Student: How does a binder grip a surface where greasy strand side chains lie among charged ones, when covering a charge costs it its water? My target is a DUF91 domain-containing protein from a Thermoprotei archaeon.

Target: MYHGLKGSKVEVDVIIREGEVVAIEAESYAEEEDVDALALKTRYLERILGKRVAKAYIVAVNISKEALKRAKELGIEAISGNTVG

Starting nanobody: QVQLQESGGGLVQPGGSLRLSCAASGSVDGIVVLGWYRQDPGKGRELVALITLGGNINYAGSVKGRFTISRDNAKNTVYLEMSSLKPEDTAVYYCNARQLATGPYLESFWGQGTQVTVSS

This is the structural model for those sequences.
Amino acid sequence: MYHGLKGSKVEVDVIIREGEVVAIEAESYAEEEDVDALALKTRYLERILGKRVAKAYIVAVNISKEALKRAKELGIEAISGNTVG
Amino acid sequence: QVQLQESGGGLVQPGGSLRLSCAASGSVDGIVVLGWYRQDPGKGRELVALITLGGNINYAGSVKGRFTISRDNAKNTVYLEMSSLKPEDTAVYYCNARQLATGPYLESFWGQGTQVTVSS
Repeated sequence: MYHGLKGSKVEVDVIIREGEVVAIEAESYAEEEDVDALALKTRYLERILGKRVAKAYIVAVNISKEALKRAKELGIEAISGNTVG
Repeated sequence: QVQLQESGGGLVQPGGSLRLSCAASGSVDGIVVLGWYRQDPGKGRELVALITLGGNINYAGSVKGRFTISRDNAKNTVYLEMSSLKPEDTAVYYCNARQLATGPYLESFWGQGTQVTVSS
């Protein structure tokens, strides 16, 4: 089952498969602030669904070094074409 | 298993246009991100454009306004429409699909690439 998280400026794709929740956010340019925002969105999502988010991904065309480091700290997996900064 | 096949590359003059296609076959359920990457000889692959299952589209700054990614779900095909081509767009272009495998992890699948050459 696949959902977009509506009402957000940057939409998060939410996939629920076999009881597991996966969150995916895509960006042209991810900064540390965007990673922090995704972490907050996943907490909100957990409250709404009553389920843990098993994995969150940030998929970015470009990601700053600070954002990459922050993603690792928060357990968010980064998928990017370029690390900048 | 996902198999990806690119087509549509070729030689084009500066200012020209090309349309790349990437047809996905095999076990295509669960593909959640599709993207186009490009690679110059001796360099790593750069993400050029992506589209998510939810329809979110993102471009590299160097191609924004000139390239358009789209998909046709009925044909399991993603396209890259390239216009106003420049010599610096010369590269091998690769299609990439990211699929939810067993569990919450994405698997990555690549096509074999298609050459785009922008030259007089």

Tutor: Every structure and outcome here is computed, and none is measured. Numbering is sequential along each chain, not by antibody convention. Residues belong to the binder unless called the target's, and the parent sequence is the best design so far.

Student: Take N58Q+L100I. In CDR2, N58 touches target E27 and hydrogen-bonds to target S28; in CDR3, L100 lies on target I15 and V22. Is it correct that this variant is predicted to outperform the start?

Tutor: No, it is on par, so the start remains the parent sequence. Q58 keeps the bond to target S28's backbone and I100 covers the same greasy pair, suggesting both swaps are conservative.

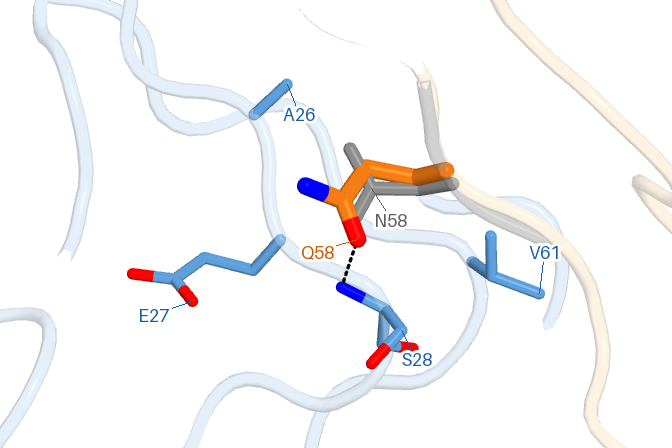
N58Q beside target A26, E27 and S28, with the old side chain gray, the new one orange and target residues blue. In every panel, a dashed line is a polar contact in that particular model; only those that persist from model to model count as bonds in the text.

Student: Rate D29T+L53Q+N58G: helps, hurts or neutral? D29 in CDR1 has no lasting partner, L53 touches target Y2, and N58 bonds to target S28.

Tutor: Neutral, by prediction. G58 gives up those bonds, but Q53's backbone and N56 now bond to target D13, perhaps compensating.

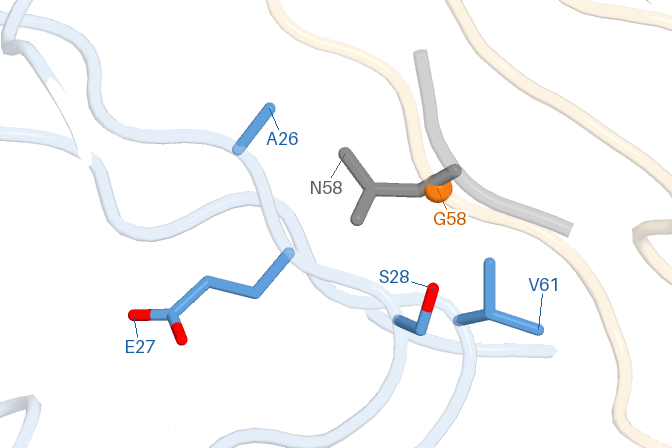
N58G near target E27, S28 and V61.

Student: Does L50Y+G54K leave predicted binding better or worse? In CDR2, L50 grazes target A26, V59 and V61, and G54's backbone bonds to target D13.

Tutor: Worse. Y50 adds packing and hydrogen bonds, but K54 loses the backbone bond and N58 loses its bonds to target S28. Those losses may outweigh the gains.

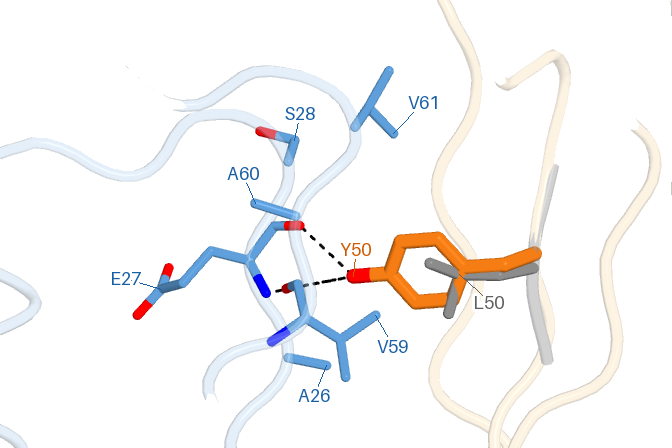
L50Y with target A26, E27, V59 and V61.

Student: Does G30D+T52F+G54T reduce modelled binding? G30 skims target R17, while T52 and G54 bond to target D13.

Tutor: Yes, greatly, and no reliable pose emerges. Phenylalanine lacks threonine's hydroxyl, and the added bulk may crowd target D13.

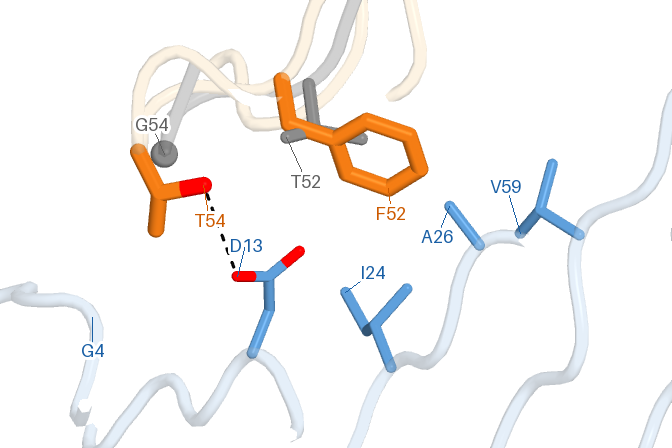
T52F+G54T around target D13, I24 and A26.

Student: Is complex formation favoured or disfavoured by N58I+R98L? N58 bonds to target S28, and R98 in CDR3 rests on target I79.

Tutor: Favoured, in the prediction, making this the parent sequence. I58 nestles against target A26, E27, A60 and V61, while L98 hardly reaches target I79. Added nonpolar contact may help, though neither swap is isolated.

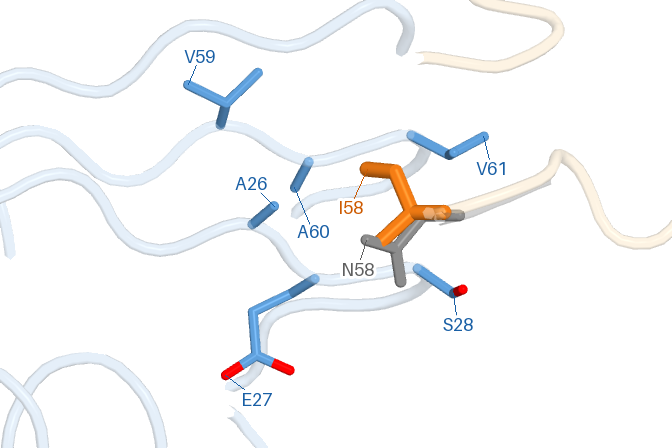
N58I among target A26, E27, A60 and V61.

Student: Is G54N+N56K+I58N expected to outperform that parent sequence? G54 bonds to target D13, N56 to target E11 and D13, and I58 has the packing you describe.

Tutor: No, it underperforms badly. N54 bonds through its side chain instead of its backbone, K56 turns to target A26, and N58 returns to target S28. A disturbed fit around target D13 is a plausible cause.

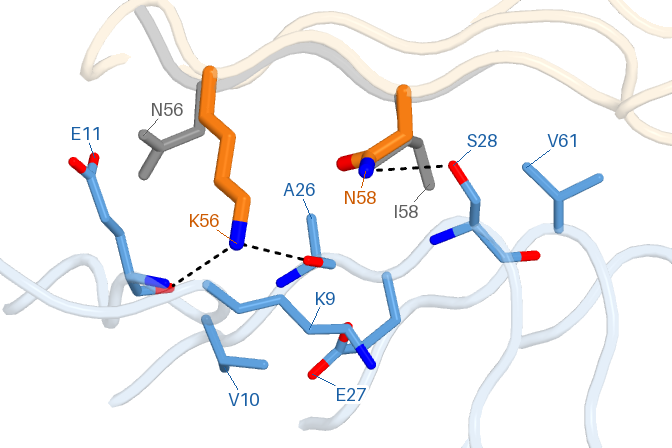
N56K+I58N near target E11, A26 and S28.

Student: How do you rate L98D+Y105F+L106D? L98 and Y105 make only glancing contact; L106 sits on target I24 and Y57.

Tutor: It hurts predicted binding greatly, leaving no trustworthy pose. Carboxylates are probably costly to bury against this nonpolar patch.

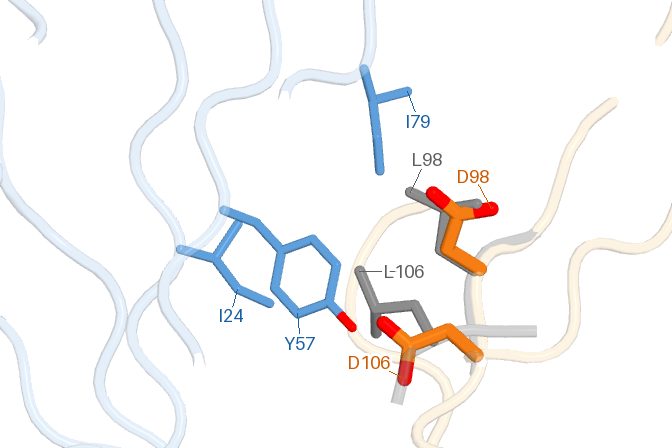
L98D+L106D laid onto the earlier design's pose, with target I24, Y57 and I79.

Student: Is binding better or worse with T52S+G54L+N56S? All three original residues bond to target D13.

Tutor: Far worse, as computed. Both serines still bond there, but L54 loses the backbone bond, and I58 slips off target A60 and V61. The loop may need glycine's small size or flexibility.

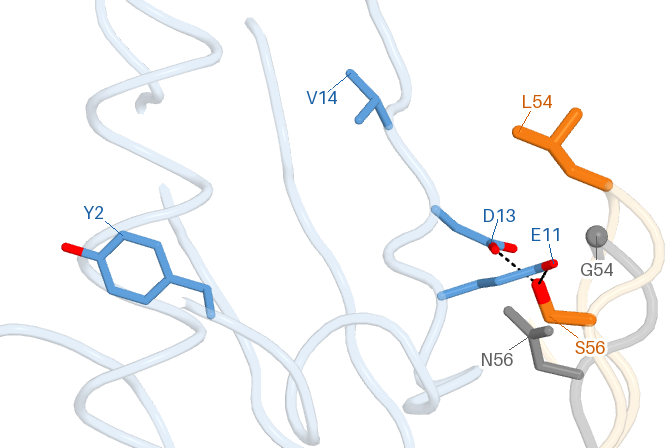
G54L+N56S beside target E11 and D13.

Student: Does I58V+L100Y+L106F reduce binding? I58 contacts the patch around target V61; L100 touches target I15, R17 and V22; L106 touches target I24 and Y57.

Tutor: Yes, predicted binding falls sharply. Without a dependable pose, I can only suspect that the rings are too bulky for the leucine sites.

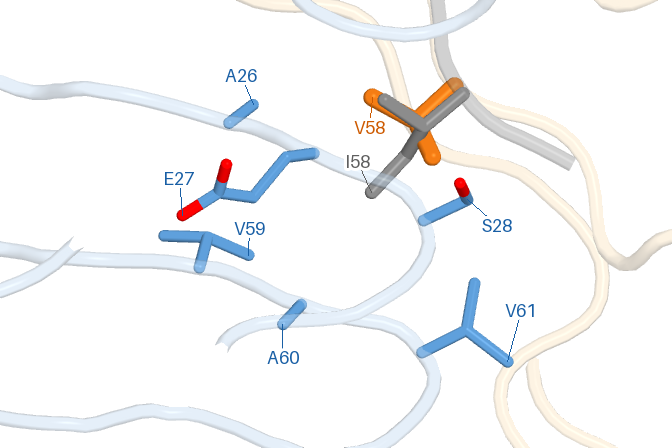
I58V with target A26, A60 and V61.

Student: Does N56R+A101F+G103Y favour or disfavour the complex? N56 bonds to target E11 and D13, A101's backbone bonds to target R17, and G103 brushes target E20.

Tutor: The prediction disfavours it. R56 forms a salt bridge with target E27, and Y103 meets target R17, E20 and V22, but the original bonds from 56 and 101 vanish. The exchange apparently doesn't pay.

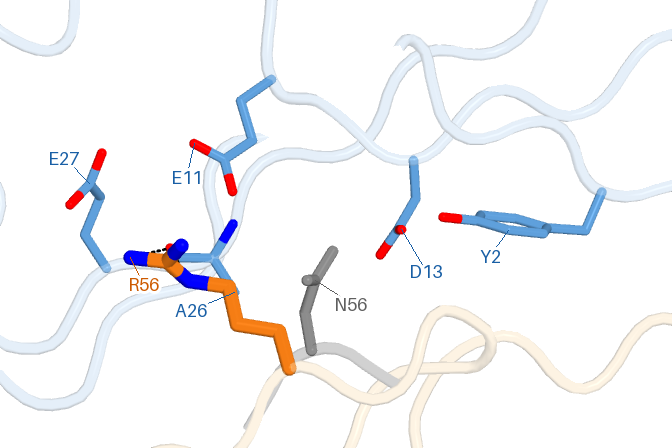
N56R with target E11, D13, A26 and E27.

Student: Should L50R+L53I+N56D outperform the parent sequence? L50 rests on target V59, L53 grazes target Y2 and D13, and N56 bonds to target E11 and D13.

Tutor: No, it is predicted to fall far short, with no settled pose. Possibly R50 buries a charge while D56 repels the target's acids.

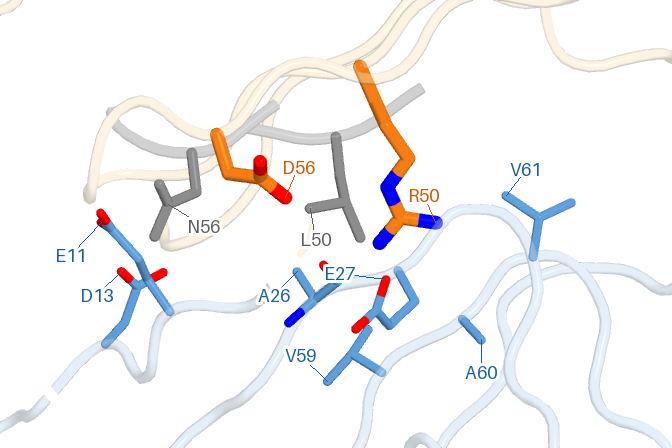
L50R+N56D near target E11, D13 and V59.

Student: Rate N56K+I58N+P104G. N56 and I58 sit as before; P104 touches target A54 and K55, and its backbone bonds to target Y57.

Tutor: It hurts severely in the prediction, and the pose is too uncertain to explain why. N56K+I58N also appears in an earlier losing round.

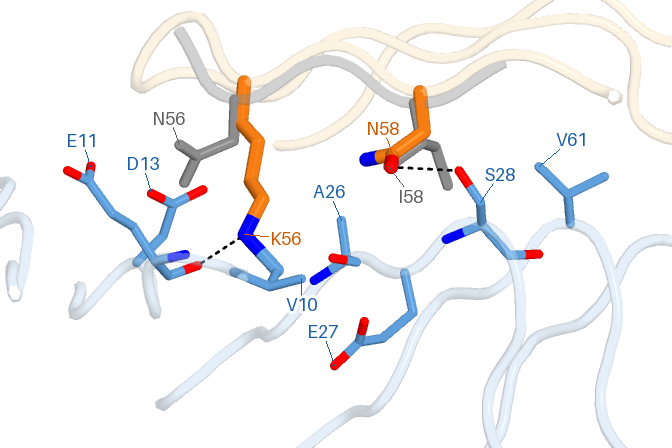
N56K+I58N around target E11, D13 and S28.

Student: Does G30F+A101Q+T102R leave binding better or worse? G30 has no stable contact, A101's backbone bonds to target R17, and T102 just reaches that arginine.

Tutor: Better, by prediction, and all three swaps carry forward. F30 lies on target I15 and R17, Q101 makes little contact, and R102 forms a salt bridge with target E18. Extra burial and charge pairing could both contribute.

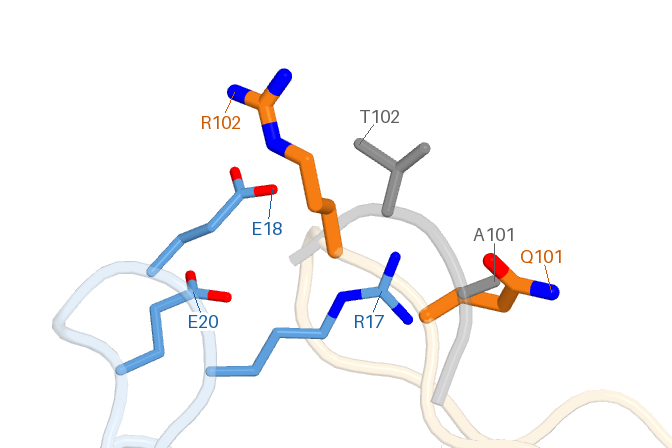
A101Q+T102R beside target R17, E18 and E20.

Student: Does F30L+G54S+Y105W reduce binding? F30 covers target I15 and R17, G54 bonds to target D13, and Y105 skims target Y57.

Tutor: Yes, the computed loss is large, although S54 keeps the backbone bond and adds another. L30 misses target I15, L53 loses its bond to target D13, and I58 leaves target A60 and V61. Reduced cover or a shifted CDR2 could be responsible.

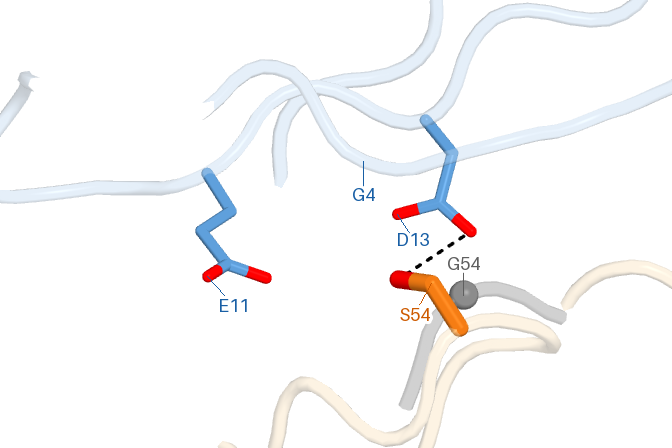
G54S near target G4, E11 and D13.

Student: Is the complex favoured or disfavoured by I57A+I58N+P104L? I57 has no steady partner, I58 spans target A26 to S28 plus A60 and V61, and P104 now touches target E20, V22 and A54.

Tutor: Favoured, as modelled, so this becomes the parent sequence. N58 regains its bonds to target S28, while L104 reaches target K55 and bonds through its backbone to target Y57. Framework Y37 and L47 meet target G81. Since I58N also occurs in losing rounds, its companions probably matter.

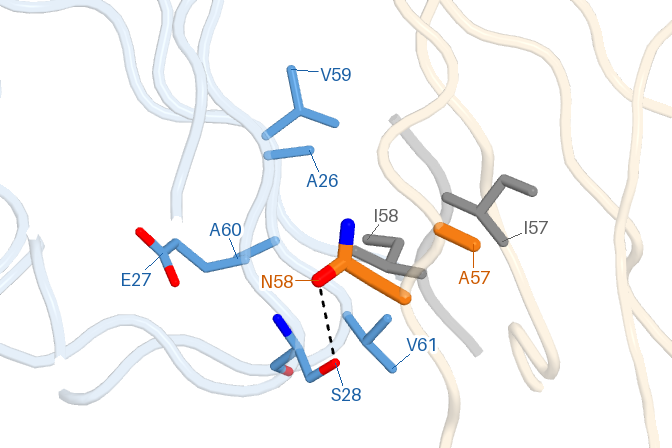
I57A+I58N with target A26, E27 and S28.

Student: Is V32P+L106E predicted to outperform it? V32 in CDR1 lies on target I15 and I24, and L106 on target Y57 and I79.

Tutor: No, it underperforms by far. P32 loses target I15. E106 pairs with target K55, but leaves target I79 and approaches target E77, so lost packing and repulsion may outweigh the salt bridge.

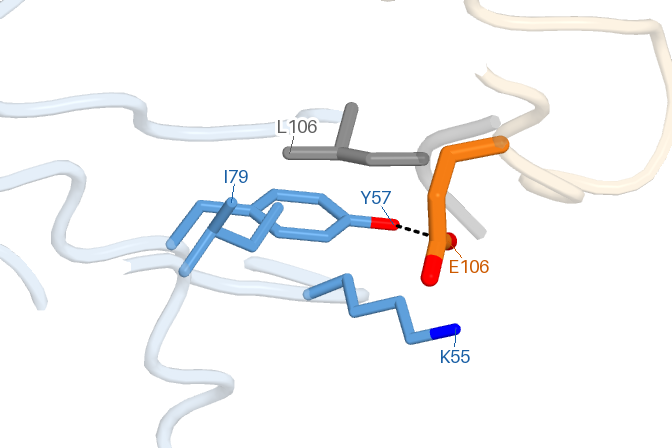
L106E beside target K55, Y57 and I79.

Student: Which design is best overall?

Tutor: The one carrying G30F+I57A+R98L+A101Q+T102R+P104L, with 58 back to asparagine. It is predicted to bind far better than the start, and its modelled interface is confident.

Final sequence: QVQLQESGGGLVQPGGSLRLSCAASGSVDFIVVLGWYRQDPGKGRELVALITLGGNANYAGSVKGRFTISRDNAKNTVYLEMSSLKPEDTAVYYCNALQLQRGLYLESFWGQGTQVTVSS

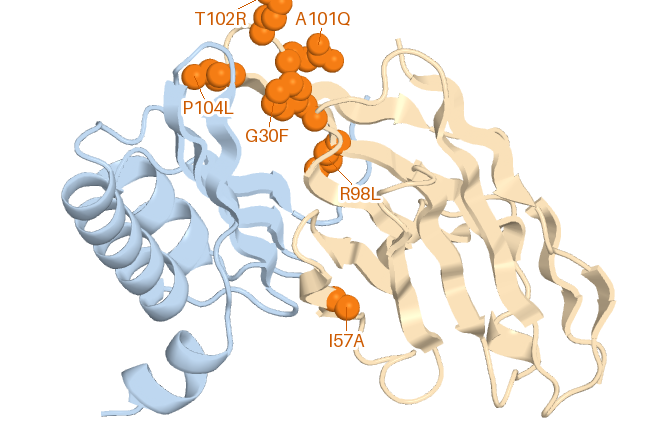
The whole final complex, with the target pale blue, the binder pale orange and side chains that differ from the start as orange spheres.

Student: So what does this target want from a binder?

Tutor: The predictions favour nonpolar cover for its strands: F30, V32 and L100 around target I15, L104 on target V22, L106 on target Y57 and I79, and V33, L47 and L50 over target V59 and V61. They also favour polar partners for its acids: T52's hydroxyl and the backbone of 53 and 54 for target D13, and R102 for target E18. Position 58 can hydrogen-bond as asparagine or pack as isoleucine.

They argue against replacing G54 or N56, putting tyrosine or arginine at 50, or putting an acid at 106. Swaps always come in groups, so these preferences are inferences, and an added hydrogen bond or salt bridge is no guarantee of a predicted gain.